Mutating a nanobody against a Pseudoalteromonas DUF3297 protein

The target, a DUF3297 domain-containing protein from Pseudoalteromonas: MTDKTDLPAIPDHLSINPRSKFYNEEILQHDIGVRFKGKERNDVEEYCISEGWIKTAAPKALDRFGQPMLIKSKGEVEVFFR

The starting nanobody, numbered sequentially along its chain: QVQLQESGGGLVQAGGSLRLSCAASGRTFEEYIMGWFRQAPGKEREFVAAVLIGGGKTYYADSVKGRFTISRDNAKNTVFLQMNSLKPEDTAVYYCAGRRGFRFSSSESRVDYWGKGTQVTVSS

The predicted pose of the binder on its target:
Amino acid sequence: MTDKTDLPAIPDHLSINPRSKFYNEEILQHDIGVRFKGKERNDVEEYCISEGWIKTAAPKALDRFGQPMLIKSKGEVEVFFR
Amino acid sequence: QVQLQESGGGLVQAGGSLRLSCAASGRTFEEYIMGWFRQAPGKEREFVAAVLIGGGKTYYADSVKGRFTISRDNAKNTVFLQMNSLKPEDTAVYYCAGRRGFRFSSSESRVDYWGKGTQVTVSS
């Protein structure tokens, strides 16, 4: 059931990384918008509303598994379904 | 890095069908919103279709709705584009596209990874 009238609650913490305990396929199958410091962002890969941060990929930096290293940026986070 | 490789393009008569495939190597599709764009000669590259992480919601350009179907098989790291009722205006190079993040976007500027493209030619 993917009708917008049946949308689940927005989680406080969400990651696109399937190895993260904050990965949530039910939520991720929906179109998720993130606003950071009042501006909508298209590059967010992880967020936490209560702690007030987002993570985005660092340019040109890879971890030991070949994935982009993530940069944490602190600030007000608002998350919504589109 | 992830590398995307399209296949299934070719020459087809108007009204015919083709199925494009896009295989990823290096990383799993599970982290990406996957999609297709196309570029006709002398035109800007345009959005065709997308499917969200986990095979959820799908999006289509108005010009292809009802004729094209996007799907993904995360176990095989493959995304497909079934193209039915093809028209000469569908002639283009078709590019597989992947992006990281939560949000759908039809903008090519938001694509993180591009395939090399596969030619689709629809004759009248």
């Amino acid at each position: 059931m993917t009708d917008k009238t049946d949308l689940p609650a927005i989680p406080d913490h969400l990651s696109i990384n399937p190895r993260s305990k904050f990965y949530n396929e039910e939520i991720l199958q929906h179109d998720i918008g993130v606003r950071f410091k009042g501006k909508e962002r298209n590059d967010v890969e992880e967020y936490c509303i209560s702690e007030g941060w987002i993570k985005t990929a660092a340019p040109k930096a890879l971890d030991r598994f070949g994935q982009p290293m993530l940069i944490k940026s602190k600030g007000e986070v608002e998350v919504f379904f589109r | 890095q992830v590398q995307l490789q399209e296949s299934g393009g070719g020459l087809v008569q108007a009204g015919g069908s083709l199925r494009l495939s896009c295989a990823a190597s290096g990383r799993t599709f599970e982290e990406y919103i996957m999609g297709w764009f196309r570029q006709a000669p002398g035109k800007e590259r345009e959005f065709v279709a997308a499917v969200l992480i986990g095979g959820g919601k799908t999006y289509y350009a108005d010009s292809v709705k009802g004729r094209f179907t996007i799907s993904r098989d995360n176990a095989k790291n493959t995304v497909f584009l079934q193209m039915n009722s093809l028209k000469p205006e569908d002639t283009a190079v078709y590019y597989c596209a992947g992006r990281r993040g939560f949000r759908f976007s039809s903008s090519e500027s938001r694509v993180d990874y591009w395939g090399k493209g596969t030619q689709v030619t629809v004759s009248s």

All structures and effects described here come from a prediction model rather than from measurements, so real binding may differ.

Does Glu31→Leu, in the nanobody's CDR1, favour or disfavour binding to the target?

Result: It is predicted to disfavour binding. In the starting design, Glu31 rests against the target's Pro18. Leucine might seem a natural partner for a proline ring, yet the mutant has no reliably placed complex, and the original contact does not explain why. Glu31 stays.

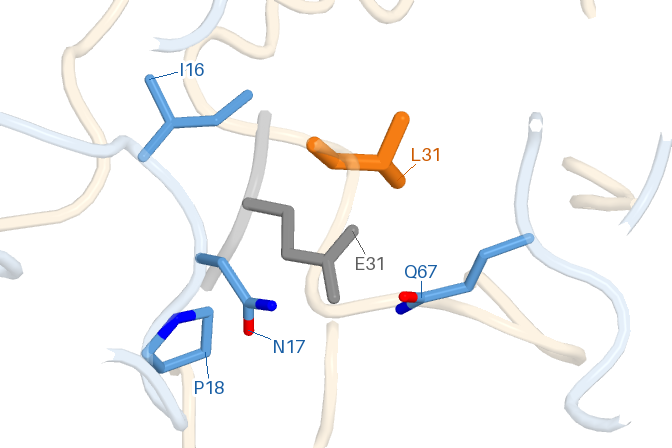
Glu31→Leu overlaid on the earlier pose near Ile16, Asn17, Pro18 and Gln67, with the old side chain in gray, the new one in orange and target residues in blue. Throughout, dashed lines are the polar contacts of just the one model drawn; the text follows the consensus of the predictions, so the two can differ.

Is Arg100→Gln, in CDR3, an upgrade or a downgrade?

Result: A predicted downgrade. Arg100 forms a salt bridge with the target's Glu45 and lies against its Ile16 and Pro68. Glutamine is shorter and uncharged, so it cannot make that bridge, which probably explains why the model no longer finds a convincing pose. The starting design remains the best so far.

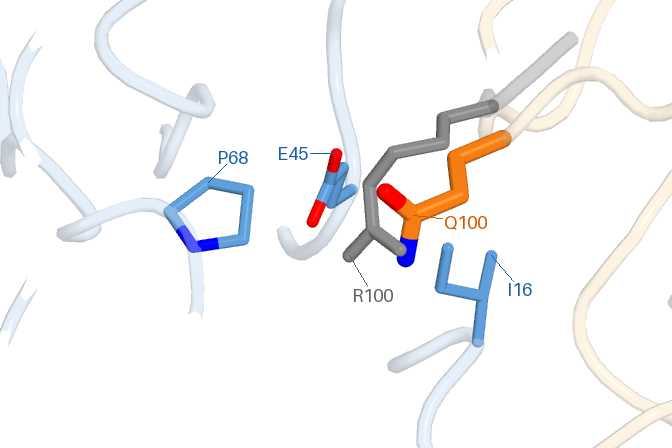
Arg100→Gln beside the target's Ile16, Glu45 and Pro68.

What is the expected binding outcome of Ile53→Leu/Phe104→Arg?

Result: Probably much diminished binding. Ile53, in CDR2, touches the target's hydrophobic Ile16 and Leu28, while Phe104, in CDR3, hydrogen bonds through its backbone to the target's Asp31. One mutation shifts a side-chain branch and the other replaces a ring with a charge. The complex becomes uncertain, and either change could be responsible. Neither is kept.

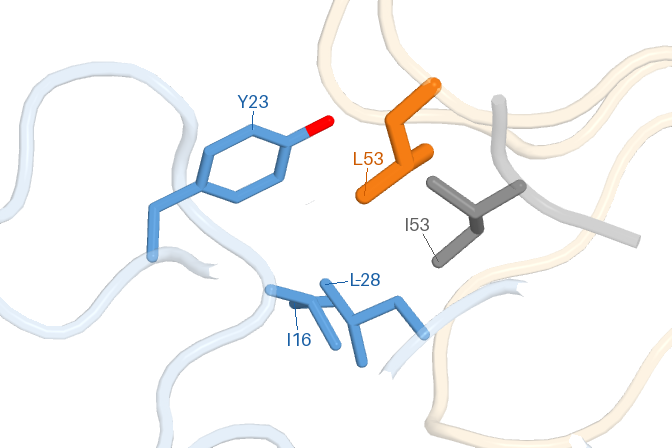
The Ile53→Leu mutation beside the target's Ile16, Tyr23 and Leu28.

How will Phe102→Leu, in CDR3, affect complex formation?

Result: Complex formation is predicted to be favoured. Phe102 reaches across a largely hydrophobic patch of the target that includes Leu14, Ile16, Leu28, Ile32, Val34, Val44 and Tyr47. Leucine covers less, keeping Leu14, Ile16, Ile32, Val44 and Tyr47, but its backbone now hydrogen bonds to the backbones of Ile32 and Val44.

The smaller side chain may let the loop settle closer while still filling the middle of the patch. Although the nanobody's Arg103 loses a hydrogen bond to the target's Asn42, this mutant becomes the best design so far.

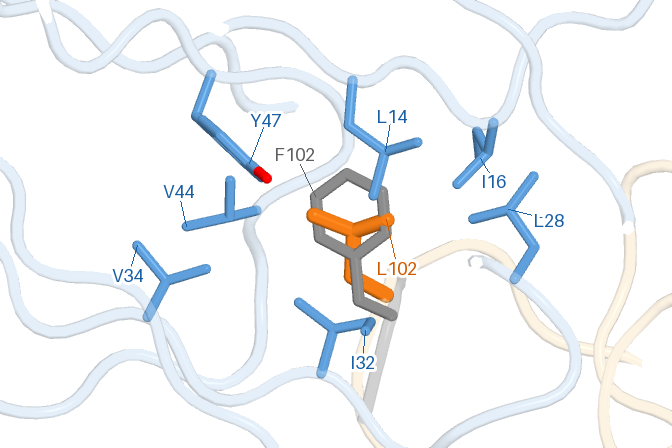
Phe102→Leu among the target's Leu14, Ile16, Leu28, Ile32, Val34, Val44 and Tyr47.

Does Ile53→Arg/Lys57→Arg, both in CDR2, favour or disfavour binding?

Result: The model expects it to favour binding. Arg53 contacts the target's Ile16 and Leu28 just as isoleucine does, plausibly using the hydrocarbon stretch of its side chain. Lys57 has a backbone hydrogen bond to the target's Gln29, whereas Arg57 only brushes Gln29, Asp31 and Arg82. The nanobody's Glu30 also slips off the target's Pro18.

These contacts do not account for the gain, and neither mutation can be credited alone. Both join Leu102 in the best design so far.

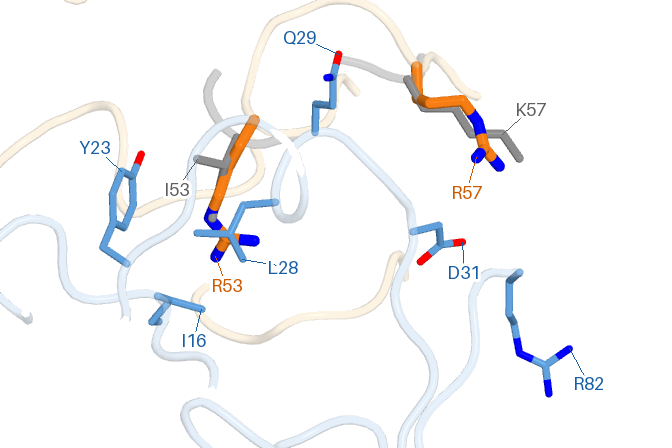
Ile53→Arg/Lys57→Arg with the target's Ile16, Tyr23, Leu28, Gln29, Asp31 and Arg82.

Is Arg53→Asn an upgrade or a downgrade?

Result: A large downgrade in predicted binding. Where arginine lies against the target's Ile16 and Leu28, asparagine merely grazes Leu28. It is probably too short and polar to cover that hydrophobic pair. A new contact between the nanobody's Glu31 and the target's Asn17 does not compensate, and Arg53 stays.

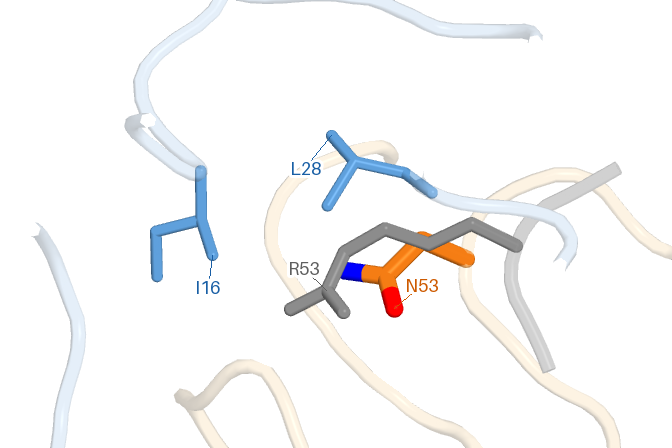
Arg53→Asn beside the target's Ile16 and Leu28.

What is the expected binding outcome of Arg53→Trp?

Result: Probably far weaker binding. Tryptophan offers plenty of nonpolar surface for the target's Ile16 and Leu28, but no dependable pose emerges. Its broad, rigid rings may not fit a space that accepts isoleucine or a flexible arginine. The mutation is dropped.

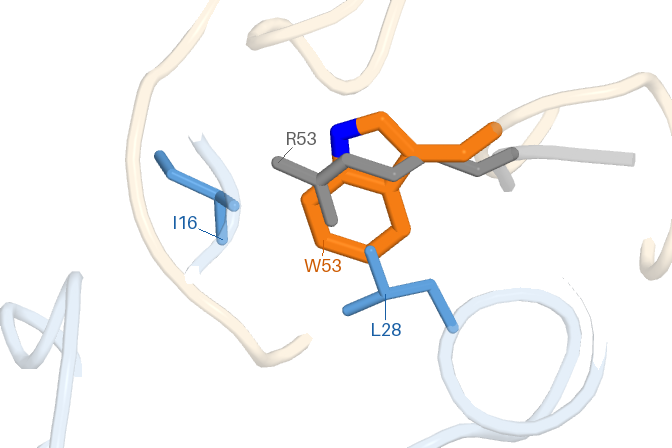
Arg53→Trp beside the target's Ile16 and Leu28.

How will Leu102→Ala affect complex formation?

Result: Complex formation is predicted to be strongly disfavoured. Alanine could in principle make the same backbone hydrogen bonds to the target's Ile32 and Val44, but its methyl group cannot replace leucine's reach towards Leu14, Ile16 and Tyr47. The model cannot place the mutant with confidence, suggesting that this patch needs filling. Leu102 stays.

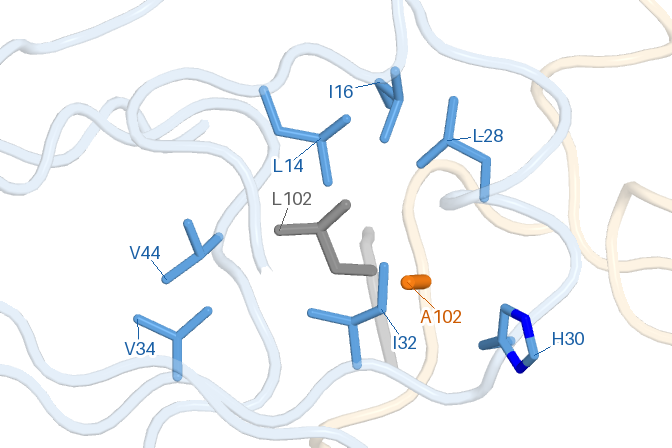
Leu102→Ala overlaid on the earlier pose, among the target's Leu14, Ile16, Leu28, His30, Ile32, Val34 and Val44.

Does Arg53→Glu favour or disfavour binding?

Result: It is predicted to disfavour binding heavily, and no trustworthy pose remains. Glutamate reverses the charge and shortens the hydrocarbon stretch. That would bring a carboxylate close to the target's Ile16 and Leu28, which offer it no polar side-chain partner. This is a likely reason for the loss, and arginine is retained.

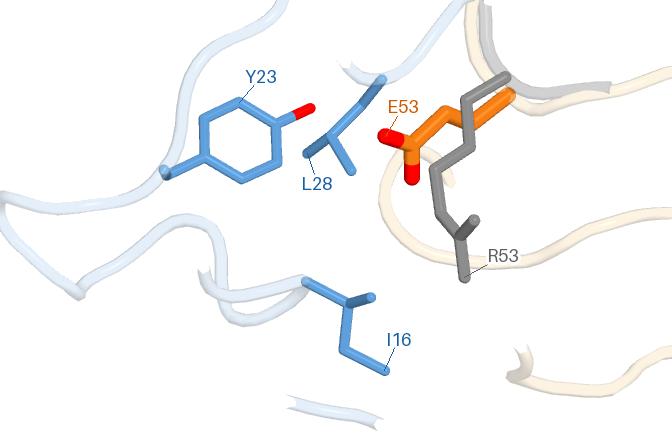
Arg53→Glu overlaid on the earlier pose, near the target's Ile16, Tyr23 and Leu28.

Is Arg53→Gly an upgrade or a downgrade?

Result: A steep downgrade, according to the prediction. Glycine leaves no side chain to meet the target's Ile16 and Leu28 and may also loosen CDR2. The binding pose is again uncertain. Taken together, the mutants at 53 suggest a need for hydrocarbon that reaches this pair without too much bulk, so the best design so far keeps Arg53.

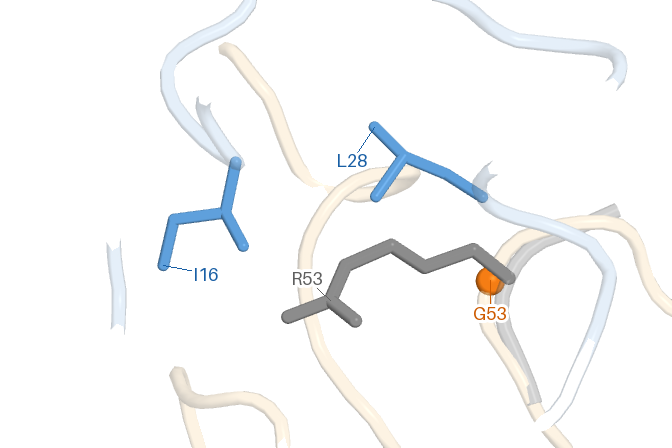
Arg53→Gly overlaid on the earlier pose, near the target's Ile16 and Leu28.

What is the expected binding outcome of Leu102→Phe/Phe104→His?

Result: Probably unchanged binding. Phe102 regains its wider coverage, including the target's Leu28 and Val34, and keeps the backbone hydrogen bond to Ile32 while losing the one to Val44. His104 preserves the hydrogen bond to the target's Asp31, as a backbone contact can when the side chain changes.

Leucine outperforms phenylalanine at 102 in the starting design, but here position 104 changes too and CDR2 already differs, so the effects cannot be separated. Neither mutation is adopted.

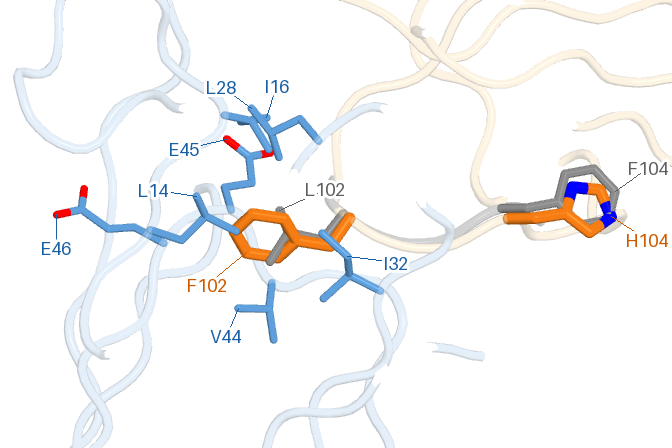
Leu102→Phe/Phe104→His with the target's Leu14, Ile16, Leu28, Ile32, Val44, Glu45 and Glu46.

How will Glu31→Asp affect complex formation?

Result: It is predicted to leave complex formation essentially unaffected. The shorter aspartate carries the same charge and still rests on the target's Pro18, so this contact apparently does not need glutamate's full length. With nothing gained, the nanobody keeps Glu31.

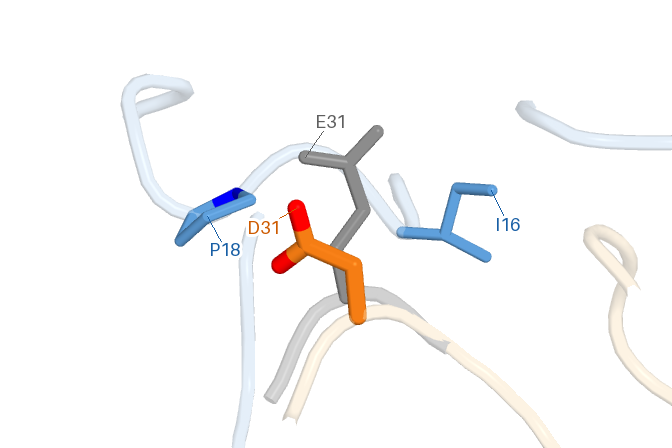
Glu31→Asp beside the target's Ile16 and Pro18.

Does Tyr59→Met, in CDR2, favour or disfavour binding?

Result: It is expected to favour binding. Tyrosine hydrogen bonds to the target's Asp31, while methionine simply lies against that residue. Other contacts appear at the same time: the nanobody's Leu52 meets the target's Gln29, Arg57 forms a backbone-to-backbone hydrogen bond with Gln29, and the nanobody's Glu30 makes a backbone hydrogen bond with the target's Tyr23.

A slimmer, more flexible side chain may allow the neighbouring loops to seat better, outweighing the lost bond. Met59 is carried into the best design so far.

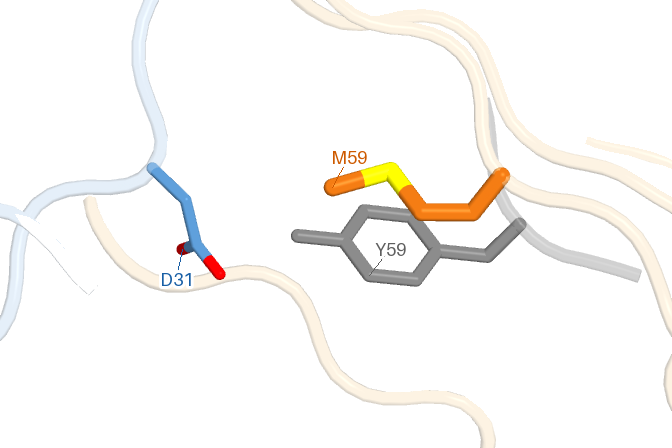
Tyr59→Met beside the target's Asp31.

Is Glu31→Phe an upgrade or a downgrade?

Result: Neither; the prediction is a sideways move. Glu31 now touches the target's Ile16 and Pro18 and sits near the like-charged Glu45. Phenylalanine removes that charge, keeps Ile16 and Pro18, and adds the target's Asn17 and Gln67, with no clear benefit.

Since both aspartate and phenylalanine are tolerated, neither charge nor hydrophobicity alone explains the poorer result with leucine, which was tested in the starting design. Glu31 stays.

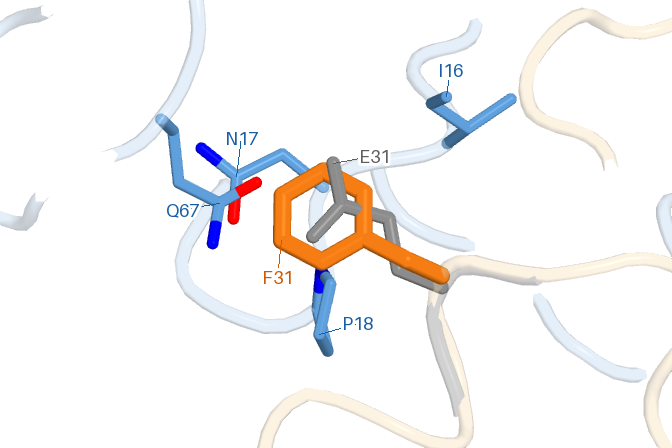
Glu31→Phe with the target's Ile16, Asn17, Pro18 and Gln67.

What is the expected binding outcome of Arg27→His/Glu30→Trp, both in CDR1?

Result: Probably diminished binding. Arg27 sits close to the target's Arg19, and histidine relieves that pairing of like charges but finds no lasting contact. Glu30 touches the target's Pro18 and makes a backbone hydrogen bond with Tyr23, whereas Trp30 only skims the target's Glu25.

The nanobody's Glu31 also loses the target's Ile16, and Leu52 and Arg57 lose their contacts with Gln29. Arg110 gains a hydrogen bond to the target's Asn42 and a contact with Asp43, but this seems too little to offset the losses across CDR1 and CDR2. Either mutation could be behind the change, and both are dropped.

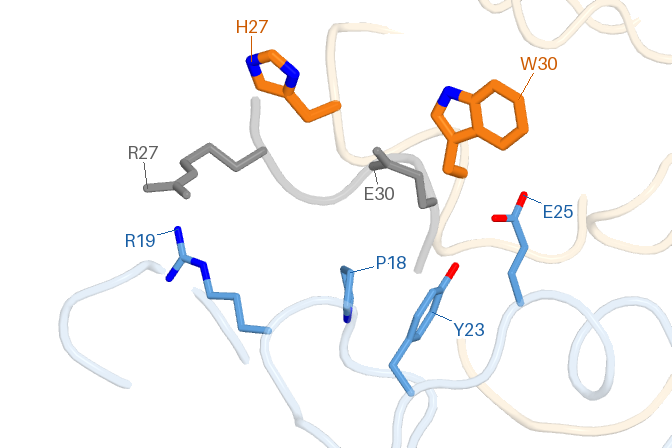
Arg27→His/Glu30→Trp with the target's Pro18, Arg19, Tyr23 and Glu25.

How will Leu102→Gly affect complex formation?

Result: Complex formation is predicted to be sharply disfavoured. Leu102 contacts the target's Leu14, Ile16, Ile32, Val44, Glu45 and Tyr47, with a backbone hydrogen bond to Val44. Glycine, like alanine, yields no credible pose, most likely because it leaves the hydrophobic patch empty. Leucine is retained.

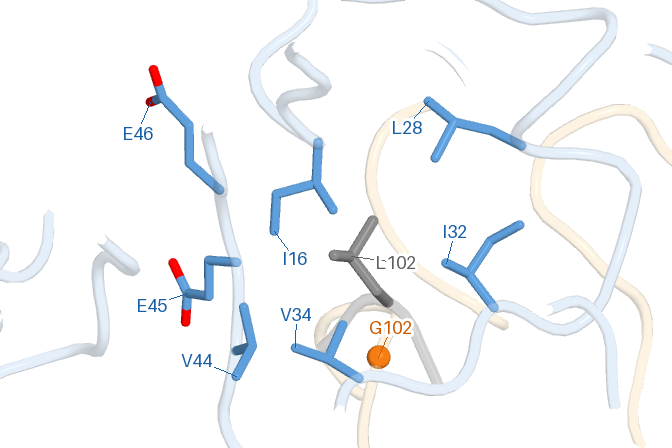
Leu102→Gly overlaid on the earlier pose, among the target's Ile16, Leu28, Ile32, Val34, Val44, Glu45 and Glu46.

The best design overall carries Ile53→Arg/Lys57→Arg/Tyr59→Met/Phe102→Leu. It is predicted to bind far better than the starting nanobody, with a confidently modelled interface.

Its sequence: QVQLQESGGGLVQAGGSLRLSCAASGRTFEEYIMGWFRQAPGKEREFVAAVLRGGGRTMYADSVKGRFTISRDNAKNTVFLQMNSLKPEDTAVYYCAGRRGLRFSSSESRVDYWGKGTQVTVSS

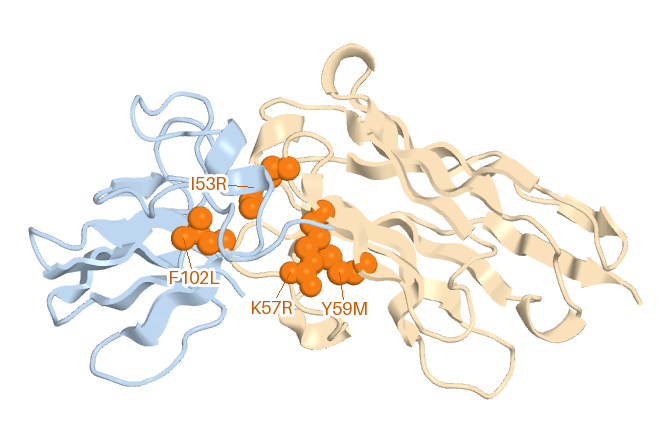
The whole final complex, with the target in pale blue, the nanobody in pale orange and the side chains that differ from the start as orange spheres.

Above all, the predictions favour a substantial hydrophobic side chain at nanobody position 102, set among the target's Leu14, Ile16, Ile32, Val44 and Tyr47. Leucine does best, phenylalanine is workable, and alanine and glycine should be avoided. At 53 they favour hydrocarbon against the target's Ile16 and Leu28, supplied by arginine or the original isoleucine, and they disfavour asparagine, glutamate, glycine and tryptophan.

Around that core, the model prefers Arg100 to glutamine opposite the target's Glu45, and methionine to tyrosine at 59 beside the target's Asp31. The final interface also includes Arg103 pairing with the target's Glu40, Arg99 bonding to the backbone of its Asn42, and backbone hydrogen bonds from Arg57 to its Gln29 and Phe104 to its Asp31, though none of these is tested alone. In CDR1, position 31 accepts glutamate, aspartate or phenylalanine, while leucine there and the His27/Trp30 pair fare worse. The predictions favour designs that fill the hydrophobic patch and keep the surrounding loops in touch with the target.